Designing a minibinder against Mycoplasma restriction endonuclease subunit S

Target sequence, from restriction endonuclease subunit S: MSKFVQKTAKSFEITWKTTNAWEQKRLGDISKVRTGISNSDQQNPNGKYPFFIRSDKQVYSDKYYMDCEAIIIIGDGKIGEVFHYINGKFDLHQRCYAITDFVNIYSKYLYLFFSSNFRSVVIKESAKNTVDSVRMSMITNMNIWSPPTQPEQKIISKLFENMNTMASLLQCKPKTC

Starting minibinder: LKEELNEVLEEIREVLKNSPLFRPILRIHVRDFARKIRKALEKTGRFSPEEEKEIDEELEEVVEEVS

Computed backbone of the complex, before any changes:
Amino acid sequence: MSKFVQKTAKSFEITWKTTNAWEQKRLGDISKVRTGISNSDQQNPNGKYPFFIRSDKQVYSDKYYMDCEAIIIIGDGKIGEVFHYINGKFDLHQRCYAITDFVNIYSKYLYLFFSSNFRSVVIKESAKNTVDSVRMSMITNMNIWSPPTQPEQKIISKLFENMNTMASLLQCKPKTC
Amino acid sequence: LKEELNEVLEEIREVLKNSPLFRPILRIHVRDFARKIRKALEKTGRFSPEEEKEIDEELEEVVEEVS
């Protein structure tokens, strides 16, 4: 059992459990994984909804397949290299996967962990066999390593948001950002 | 803005201290972050040469700490 240490003199201090309490979870046990249903020819440049296809290109559709919080990956092409996060309505290509219905994990932490480590899963599978597509078991059998509480997961996720924000701000001219 | 950058660097150190099992993931993102910051410093000229040197030294320290 870990204890949180809180420093009240600094309102920005983070309360943490000990690092020995970190947990491993099987992704298939804490989420659902499904494929999409749409083909690329259902794209419409004037469409209302994001449509995730087998690349990092953002296209659009007149229809949506799901309305939820999801992590999106491609099932073939540059596998292990394309990741999207969405909370809302979207269409999904039949060769793409949506990871949804997260249980006992902060979704943005899961997105960070998954997007940081899934390429390693693809590489390990390629060392065993010729791999040109993502099988569902590669996703569902993935081990997720996390701090035990959602507040801890949120603190880590916020750090990465802050890093991304800082990098973006510094890349812009002071008056145009 | 330099103060905000220093706050991010301290957050990285705090996460590293409190979550050492996260080090491999943190390492990847900190290296990428440092690369982006260095490129931005060269491209935009936002800071003086002395400020850029101080920032670069802090970035290198943090990169080494996660390595």
């Amino acid at each position: 059992m870990s204890k949180f240490v809180q420093k009240t003199a600094k309102s920005f201090e983070i309360t943490w459990k000990t690092t020995n309490a970190w947990e491993q979870k099987r992704l298939g046990d804490i989420s659902k994984v499904r494929t999409g249903i749409s083909n690329s020819d259902q794209q419409n440049p004037n469409g209302k909804y994001p449509f995730f296809i087998r690349s990092d290109k953002q296209v659009y559709s007149d229809k949506y397949y799901m309305d939820c919080e999801a992590i999106i990956i491609i099932g073939d092409g540059k596998i292990g290299e394309v990741f999207h996060y969405i909370n809302g309505k979207f269409d999904l290509h039949q060769r793409c996967y949506a990871i949804t219905d997260f249980v006992n994990i902060y979704s943005k932490y899961l997105y960070l962990f998954f997007s940081s480590n899934f390429r390693s899963v693809v590489i390990k599978e390629s060392a065993k066999n010729t791999v040109d597509s993502v099988r569902m078991s590669m996703i569902t059998n993935m081990n997720i390593w996390s701090p035990p509480t959602q507040p801890e997961q949120k603190i880590i996720s916020k750090l990465f948001e802050n890093m991304n924000t800082m990098a973006s701000l510094l890349q812009c001219k002071p008056k145009t950002c | 803005l330099k103060e905000e950058l220093n706050e991010v660097l301290e957050e990285i150190r705090e996460v590293l201290k409190n979550s050492p099992l996260f080090r491999p993931i943190l390492r990847i993102h900190v290296r990428d972050f440092a690369r982006k910051i260095r490129k931005a410093l060269e491209k935009t000229g936002r800071f003086s040469p002395e400020e850029e040197k101080e920032i670069d030294e802090e970035l290198e320290e943090v990169v080494e700490e996660v390595s």

All structures and binding changes here were computed by a structure prediction model, not measured.

1. The first mutant was F22S/F33I/A40P/R46M. On binder helix 2, Phe22 lay against target Trp22, Tyr109, Ile156 and Phe160, Phe33 against target Met163, Met166 and Ala167, and Ala40 against target Leu170 and Gln171. Binder loop residue Arg46 hydrogen-bonded to the target backbone. The mutant scored far below the starting baseline and had no reliable pose. Putting a small, polar serine in a hydrophobic pocket was one plausible cause.

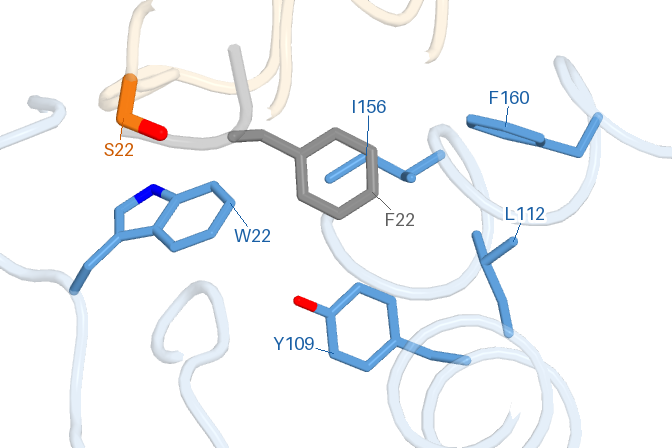
F22S, overlaid on the earlier pose, near target Trp22, Tyr109 and Phe160, with the old side chain gray, the new one orange and target residues blue. These views use one predicted model apiece and draw its polar contacts as dashes; some don't hold up in repeat predictions, and the text doesn't count them.

2. L21I/F33M replaced Phe33 and a second helix 2 residue, Leu21, which touched target Trp22. Predicted affinity decreased sharply. Ile21 additionally reached target Trp145, while Met33 kept target Met163 and Met166 but lost Ala167. The methionines may have preferred a broad aromatic partner, although the two substitutions could not be separated.

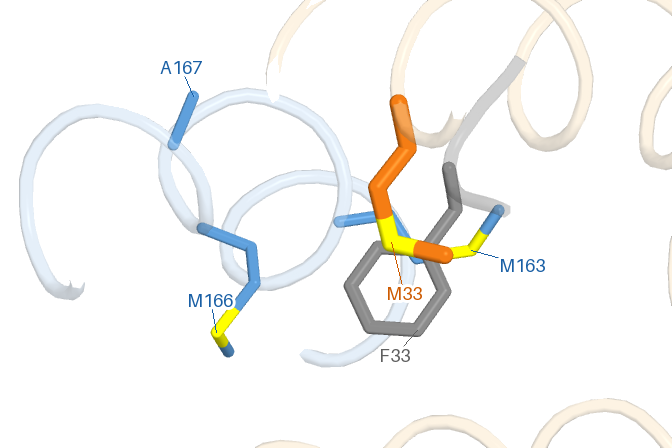
F33M beside target Met163, Met166 and Ala167.

3. L1F/L5V/E14R/F33I combined a Phe33 substitution with changes at the binder's N-terminus and in helix 1. Leu1 contacted target Met166, Leu169 and Leu170, Leu5 met target Met166, and Glu14 grazed target Trp16. The mutant was predicted to bind far more weakly and could not be placed with confidence. Reshaping three side chains around target Met166 may have spoiled the fit.

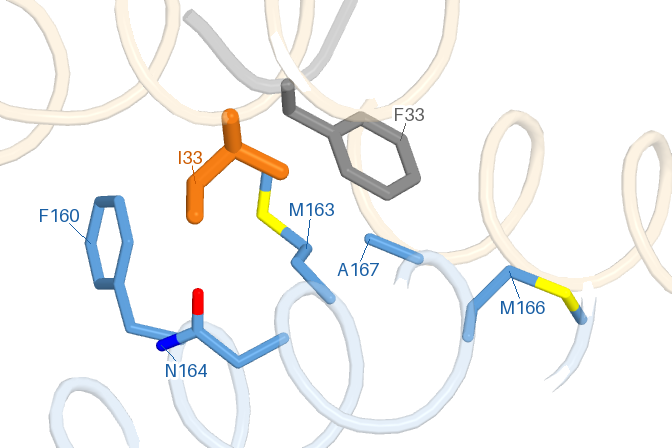
F33I near target Met163, Met166 and Ala167.

4. E11Q/A40G altered Glu11, which hydrogen-bonded from helix 1 to target Asn162, and Ala40, beside target Leu170 and Gln171. This mutant outperformed the baseline in silico and replaced it. Gln11 kept the hydrogen bond and added packing on target Phe12, while Gly40 only brushed its neighbors. Binder Glu14 also engaged target Phe12 and Trp16. A neutral amide may have settled more easily than a carboxylate beside the aromatic ring.

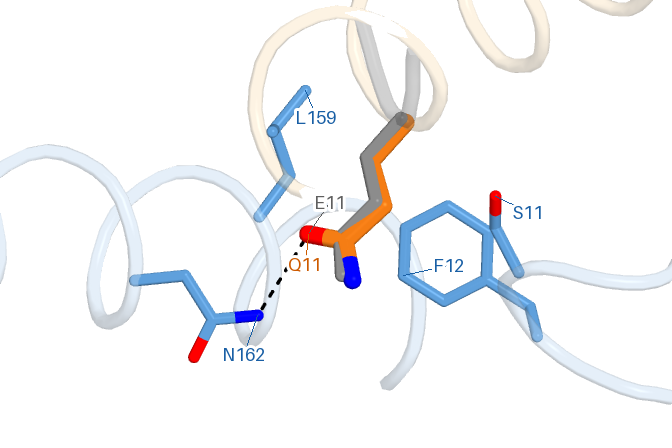
E11Q with target Phe12, Leu159 and Asn162.

5. V15Q/G40I changed Val15, which rested on target Trp16 and Leu159 from helix 1, and the newly introduced Gly40. It was predicted to weaken binding greatly. The pose shifted, Gln15 retained only target Leu159, and binder Gln11 and Glu14 left target Phe12. Ile40 packed against target Ala167, Leu170 and Gln171. Polarity at 15 or bulk at 40 could have displaced the binder.

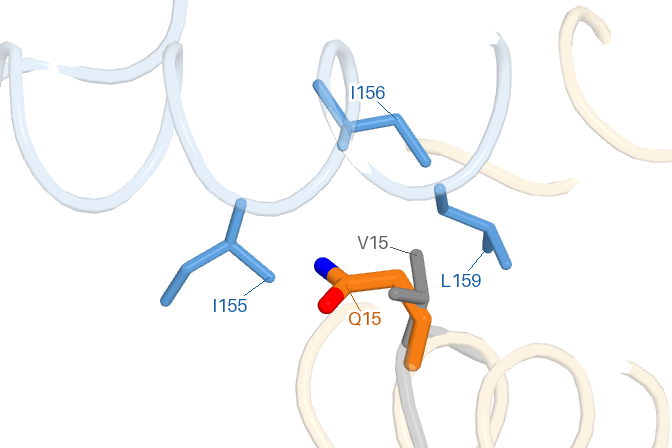
V15Q near target Ile156 and Leu159, with the old binder overlaid on the new pose.

6. In E14Q/F22M/K36R/R46E, Glu14 had touched target Phe12 and Trp16, and Phe22 had occupied the hydrophobic pocket. Lys36, on helix 2, had lain against target Ala167 and Gln171, and Arg46 had bonded to the backbone of target Leu169 and Cys172. Predicted affinity increased, and all four substitutions joined the baseline. Gln14 kept target Phe12, and Met22 preserved most pocket contacts. Arg36 hydrogen-bonded to target Asn164, Ser168 and Gln171, while Glu46 formed a salt bridge with target Lys173. These polar links probably helped, though none was tested alone.

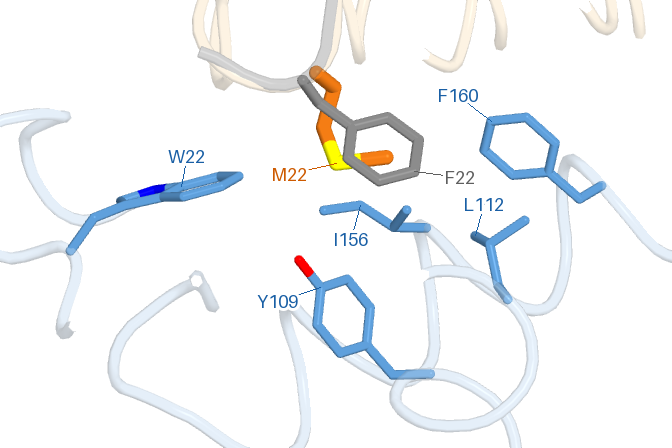
F22M among target Trp22, Tyr109, Leu112, Ile156 and Phe160.

7. Next came R13I/V15W/H29W/E46D. Arg13, on helix 1, had no lasting target contact, whereas Val15 now touched target Phe12, Ile156 and Leu159. His29, on helix 2, hydrogen-bonded to target Ser116 and leaned on target Phe160, and Glu46 held the salt bridge. The mutant scored far below the baseline, with no dependable pose. Two bulky tryptophans may have overcrowded the interface.

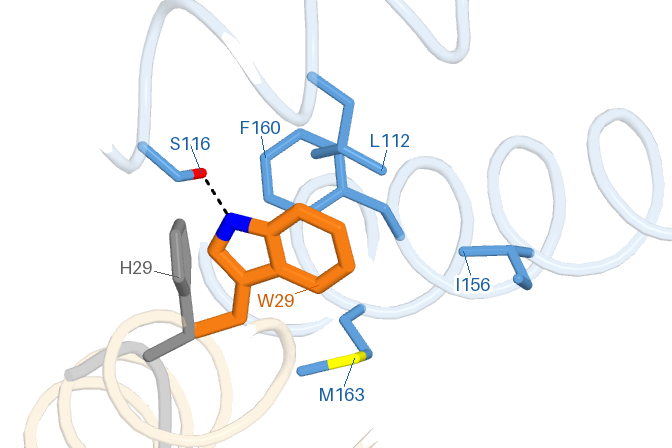
H29W near target Ser116, Phe160 and Met163.

8. H29G/K43R replaced His29, the partner of target Ser116 and Phe160, and Lys43, which barely reached target Gln171 from late in helix 2. Predicted affinity fell steeply. Arg43 bonded to the backbone of target Leu170, Gln171 and Lys173, but Gly29 lost the hydrogen bond and most of the packing. That central loss probably outweighed the peripheral gains.

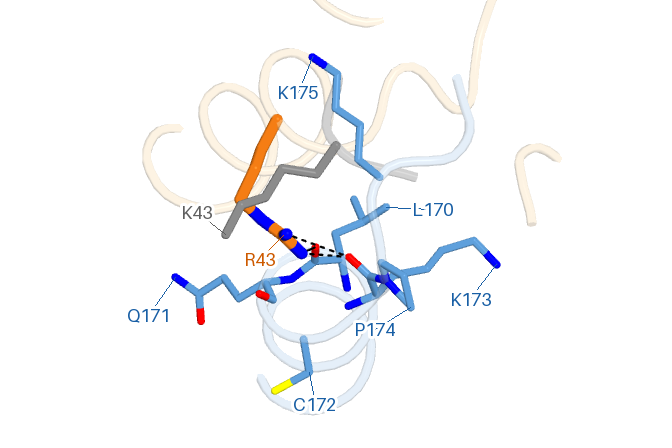
K43R beside target Leu170, Gln171 and Lys173.

9. Q11N/V15M/N18M/R36Q altered the hydrogen-bonding Gln11 and Arg36, the nonpolar Val15, and Asn18, which touched target Trp16 from helix 1. It underperformed badly in silico. Met15 kept valine's partners, and Met18 added target Phe12. However, Asn11 lost target Phe12 and Asn162, and Gln36 lost the bonds to target Asn164 and Ser168. The shorter polar side chains probably lacked the necessary reach.

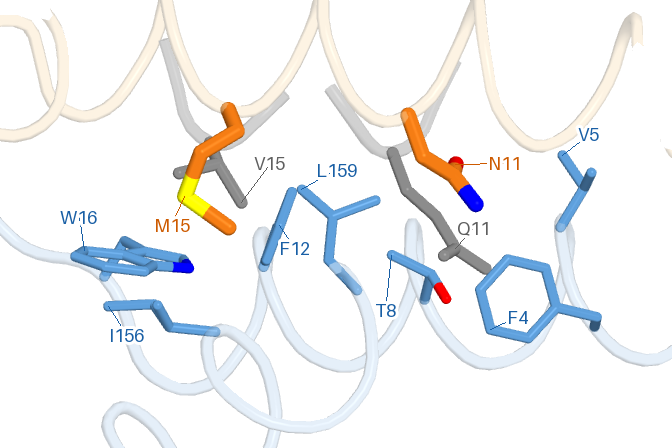
V15M and Q11N near target Thr8, Phe12, Ile156 and Leu159.

10. L21P/H29G changed Leu21, then against target Thr19 and Trp22, and again removed the histidine facing target Ser116 and Phe160. The pair was predicted to bind much more weakly. Pro21 retained only target Trp22, and Gly29 again made scant contact. Suspicion fell on the glycine, shared with mutant 8, which could also have destabilized the helix.

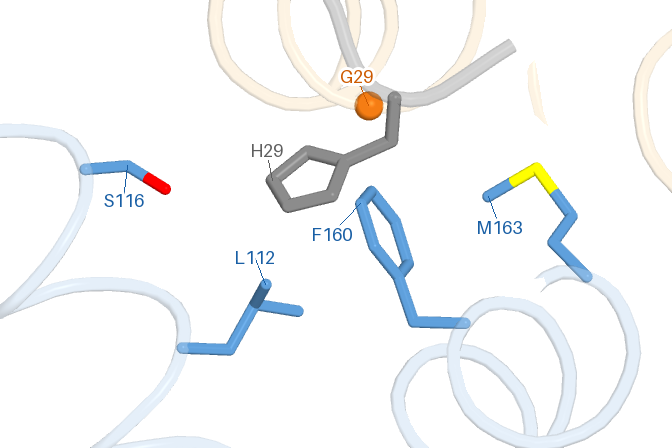
H29G near target Ser116, Phe160 and Met163.

11. L21P/I25M paired the same Leu21 substitution with one at Ile25, which contacted target Leu112, Phe113, Ser116 and Phe160 from helix 2. It scored about level with the baseline and was not kept. Pro21 gave up target Thr19, and Met25 gave up target Phe160. Proline was probably tolerated because it sat in the helix's first turn, which further implicated H29G in mutant 10.

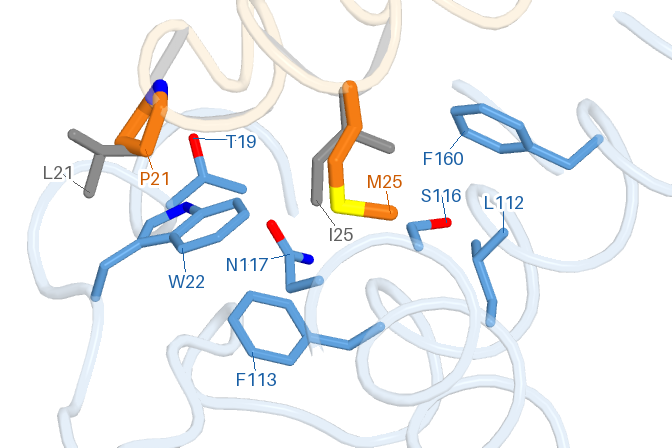
I25M and L21P with target Thr19, Trp22, Phe113 and Phe160.

12. E7D/K43R shortened Glu7, which touched target Thr8 from helix 1, and revisited Lys43, at the fringe of target Gln171. Predicted affinity was essentially unchanged, so the baseline stood. Asp7 lost steady contact, and Arg43 again bonded to the target backbone. Those bonds apparently brought little net benefit, but the result pointed to H29G as the liability in mutant 8.

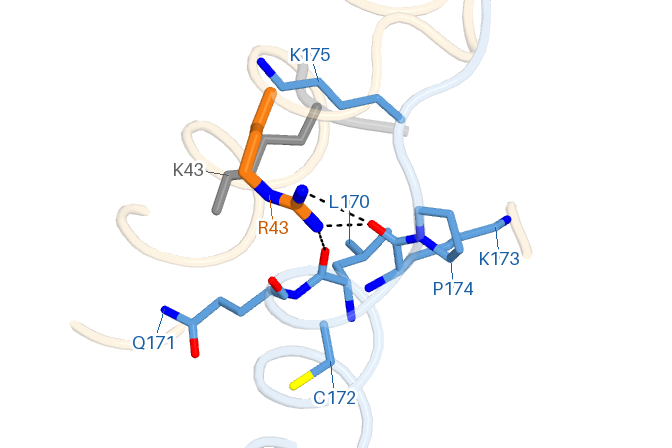
K43R with target Leu170, Gln171 and Lys173.

13. Q11H/F33Y replaced Gln11, in contact with target Phe12 and Asn162, and Phe33, on target Met163 and Met166. The mutant scored far below the baseline. In a shifted pose, His11 traded its partners for target Ile155, Lys158 and Leu159, while Tyr33 kept both methionines and added target Ala167. Either the lost amide contacts or the added hydroxyl could have disturbed the fit.

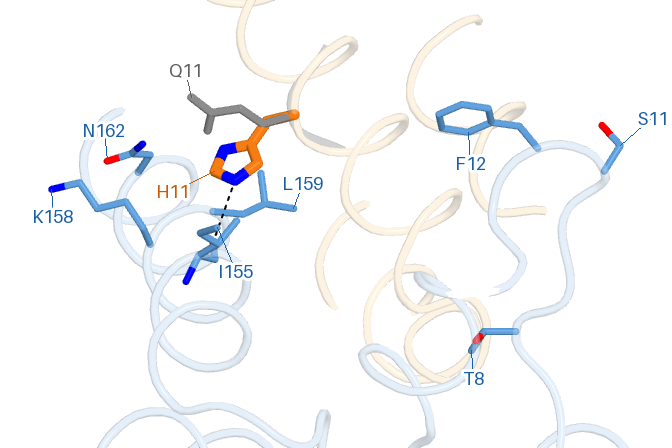
Q11H near target Phe12, Ile155, Lys158, Leu159 and Asn162.

14. S19W/V30W/F33I/G40P altered Ser19, which touched target Trp22 from the loop between the binder's helices, along with Phe33. It also changed Val30 and Gly40, which skimmed target Met163 and Leu170, respectively, from helix 2. The combination was predicted to weaken binding. Trp19 added target Pro147, Glu152, Ile155 and Ile156, Trp30 covered target Met163 and Met166, Ile33 lost target Met166, and Pro40 met target Leu170. Losing the Phe33 ring or straining the helix with proline may have outweighed the new packing.

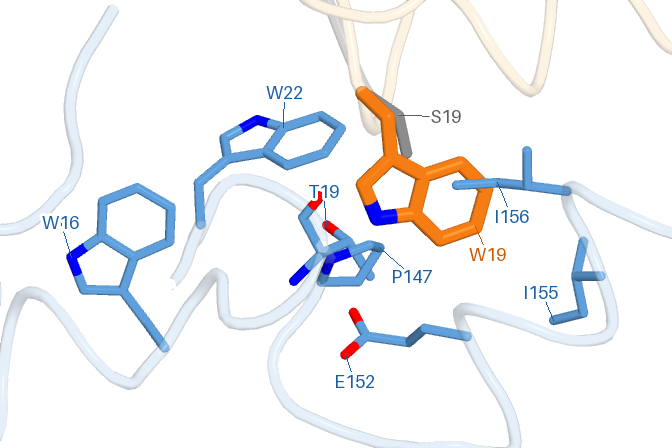
S19W near target Trp22, Pro147, Glu152, Ile155 and Ile156.

15. L1M/L41M exchanged Leu1, against target Met166 and Leu170, and Leu41, a helix 2 residue without a steady target partner. Predicted affinity hardly moved, and neither substitution was retained. Met1 kept target Met166 and swapped target Leu170 for Lys173, while Met41 grazed target Leu170. These peripheral sites seemed to accept conservative changes.

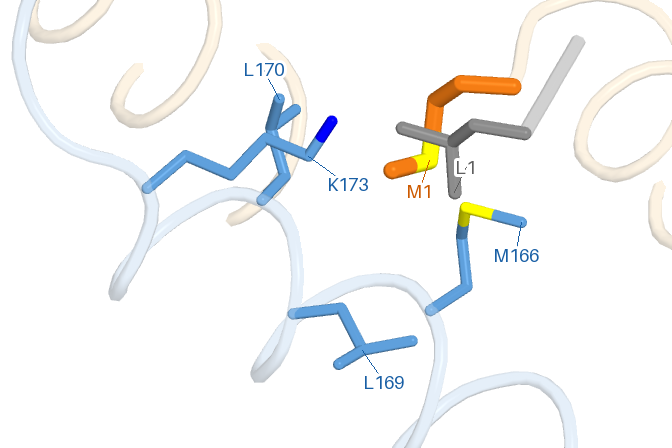
L1M beside target Met166, Leu170 and Lys173.

The best design was mutant 6, carrying E11Q/E14Q/F22M/K36R/A40G/R46E. It scored far above the start and had a confidently predicted interface.

Final sequence: LKEELNEVLEQIRQVLKNSPLMRPILRIHVRDFARRIRKGLEKTGEFSPEEEKEIDEELEEVVEEVS

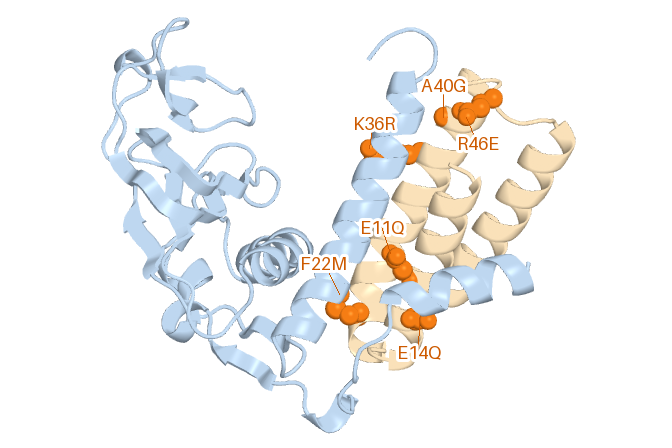
The final complex, with the target pale blue, the binder pale orange and side chains that differ from the start as orange spheres.

Overall, the predictions favored a hydrophobic core with polar contacts around it. Binder Ile12 and Val15 covered target Leu159, and Met22 or Phe22 filled the pocket at target Trp22, Tyr109, Ile156 and Phe160. Binder Phe33 and Ile37 covered the stretch from target Met163 to Leu170. The clearest preference was for binder His29, which offered both a hydrogen bond to target Ser116 and a ring against target Phe160.

Among polar residues, the predictions favored binder Gln11 for target Phe12 and Asn162, the long Arg36 for target Asn164, Ser168 and Gln171, and the acidic Glu46 for target Lys173. Binder positions 1, 7, 21, 25, 41 and 43 tolerated some change. The predictions argued against removing His29, replacing Phe33, shortening the polar side chains at 11 and 36, putting polar residues at 15 or 22, and enlarging position 40. Because substitutions always came in groups, each of these preferences remained an inference.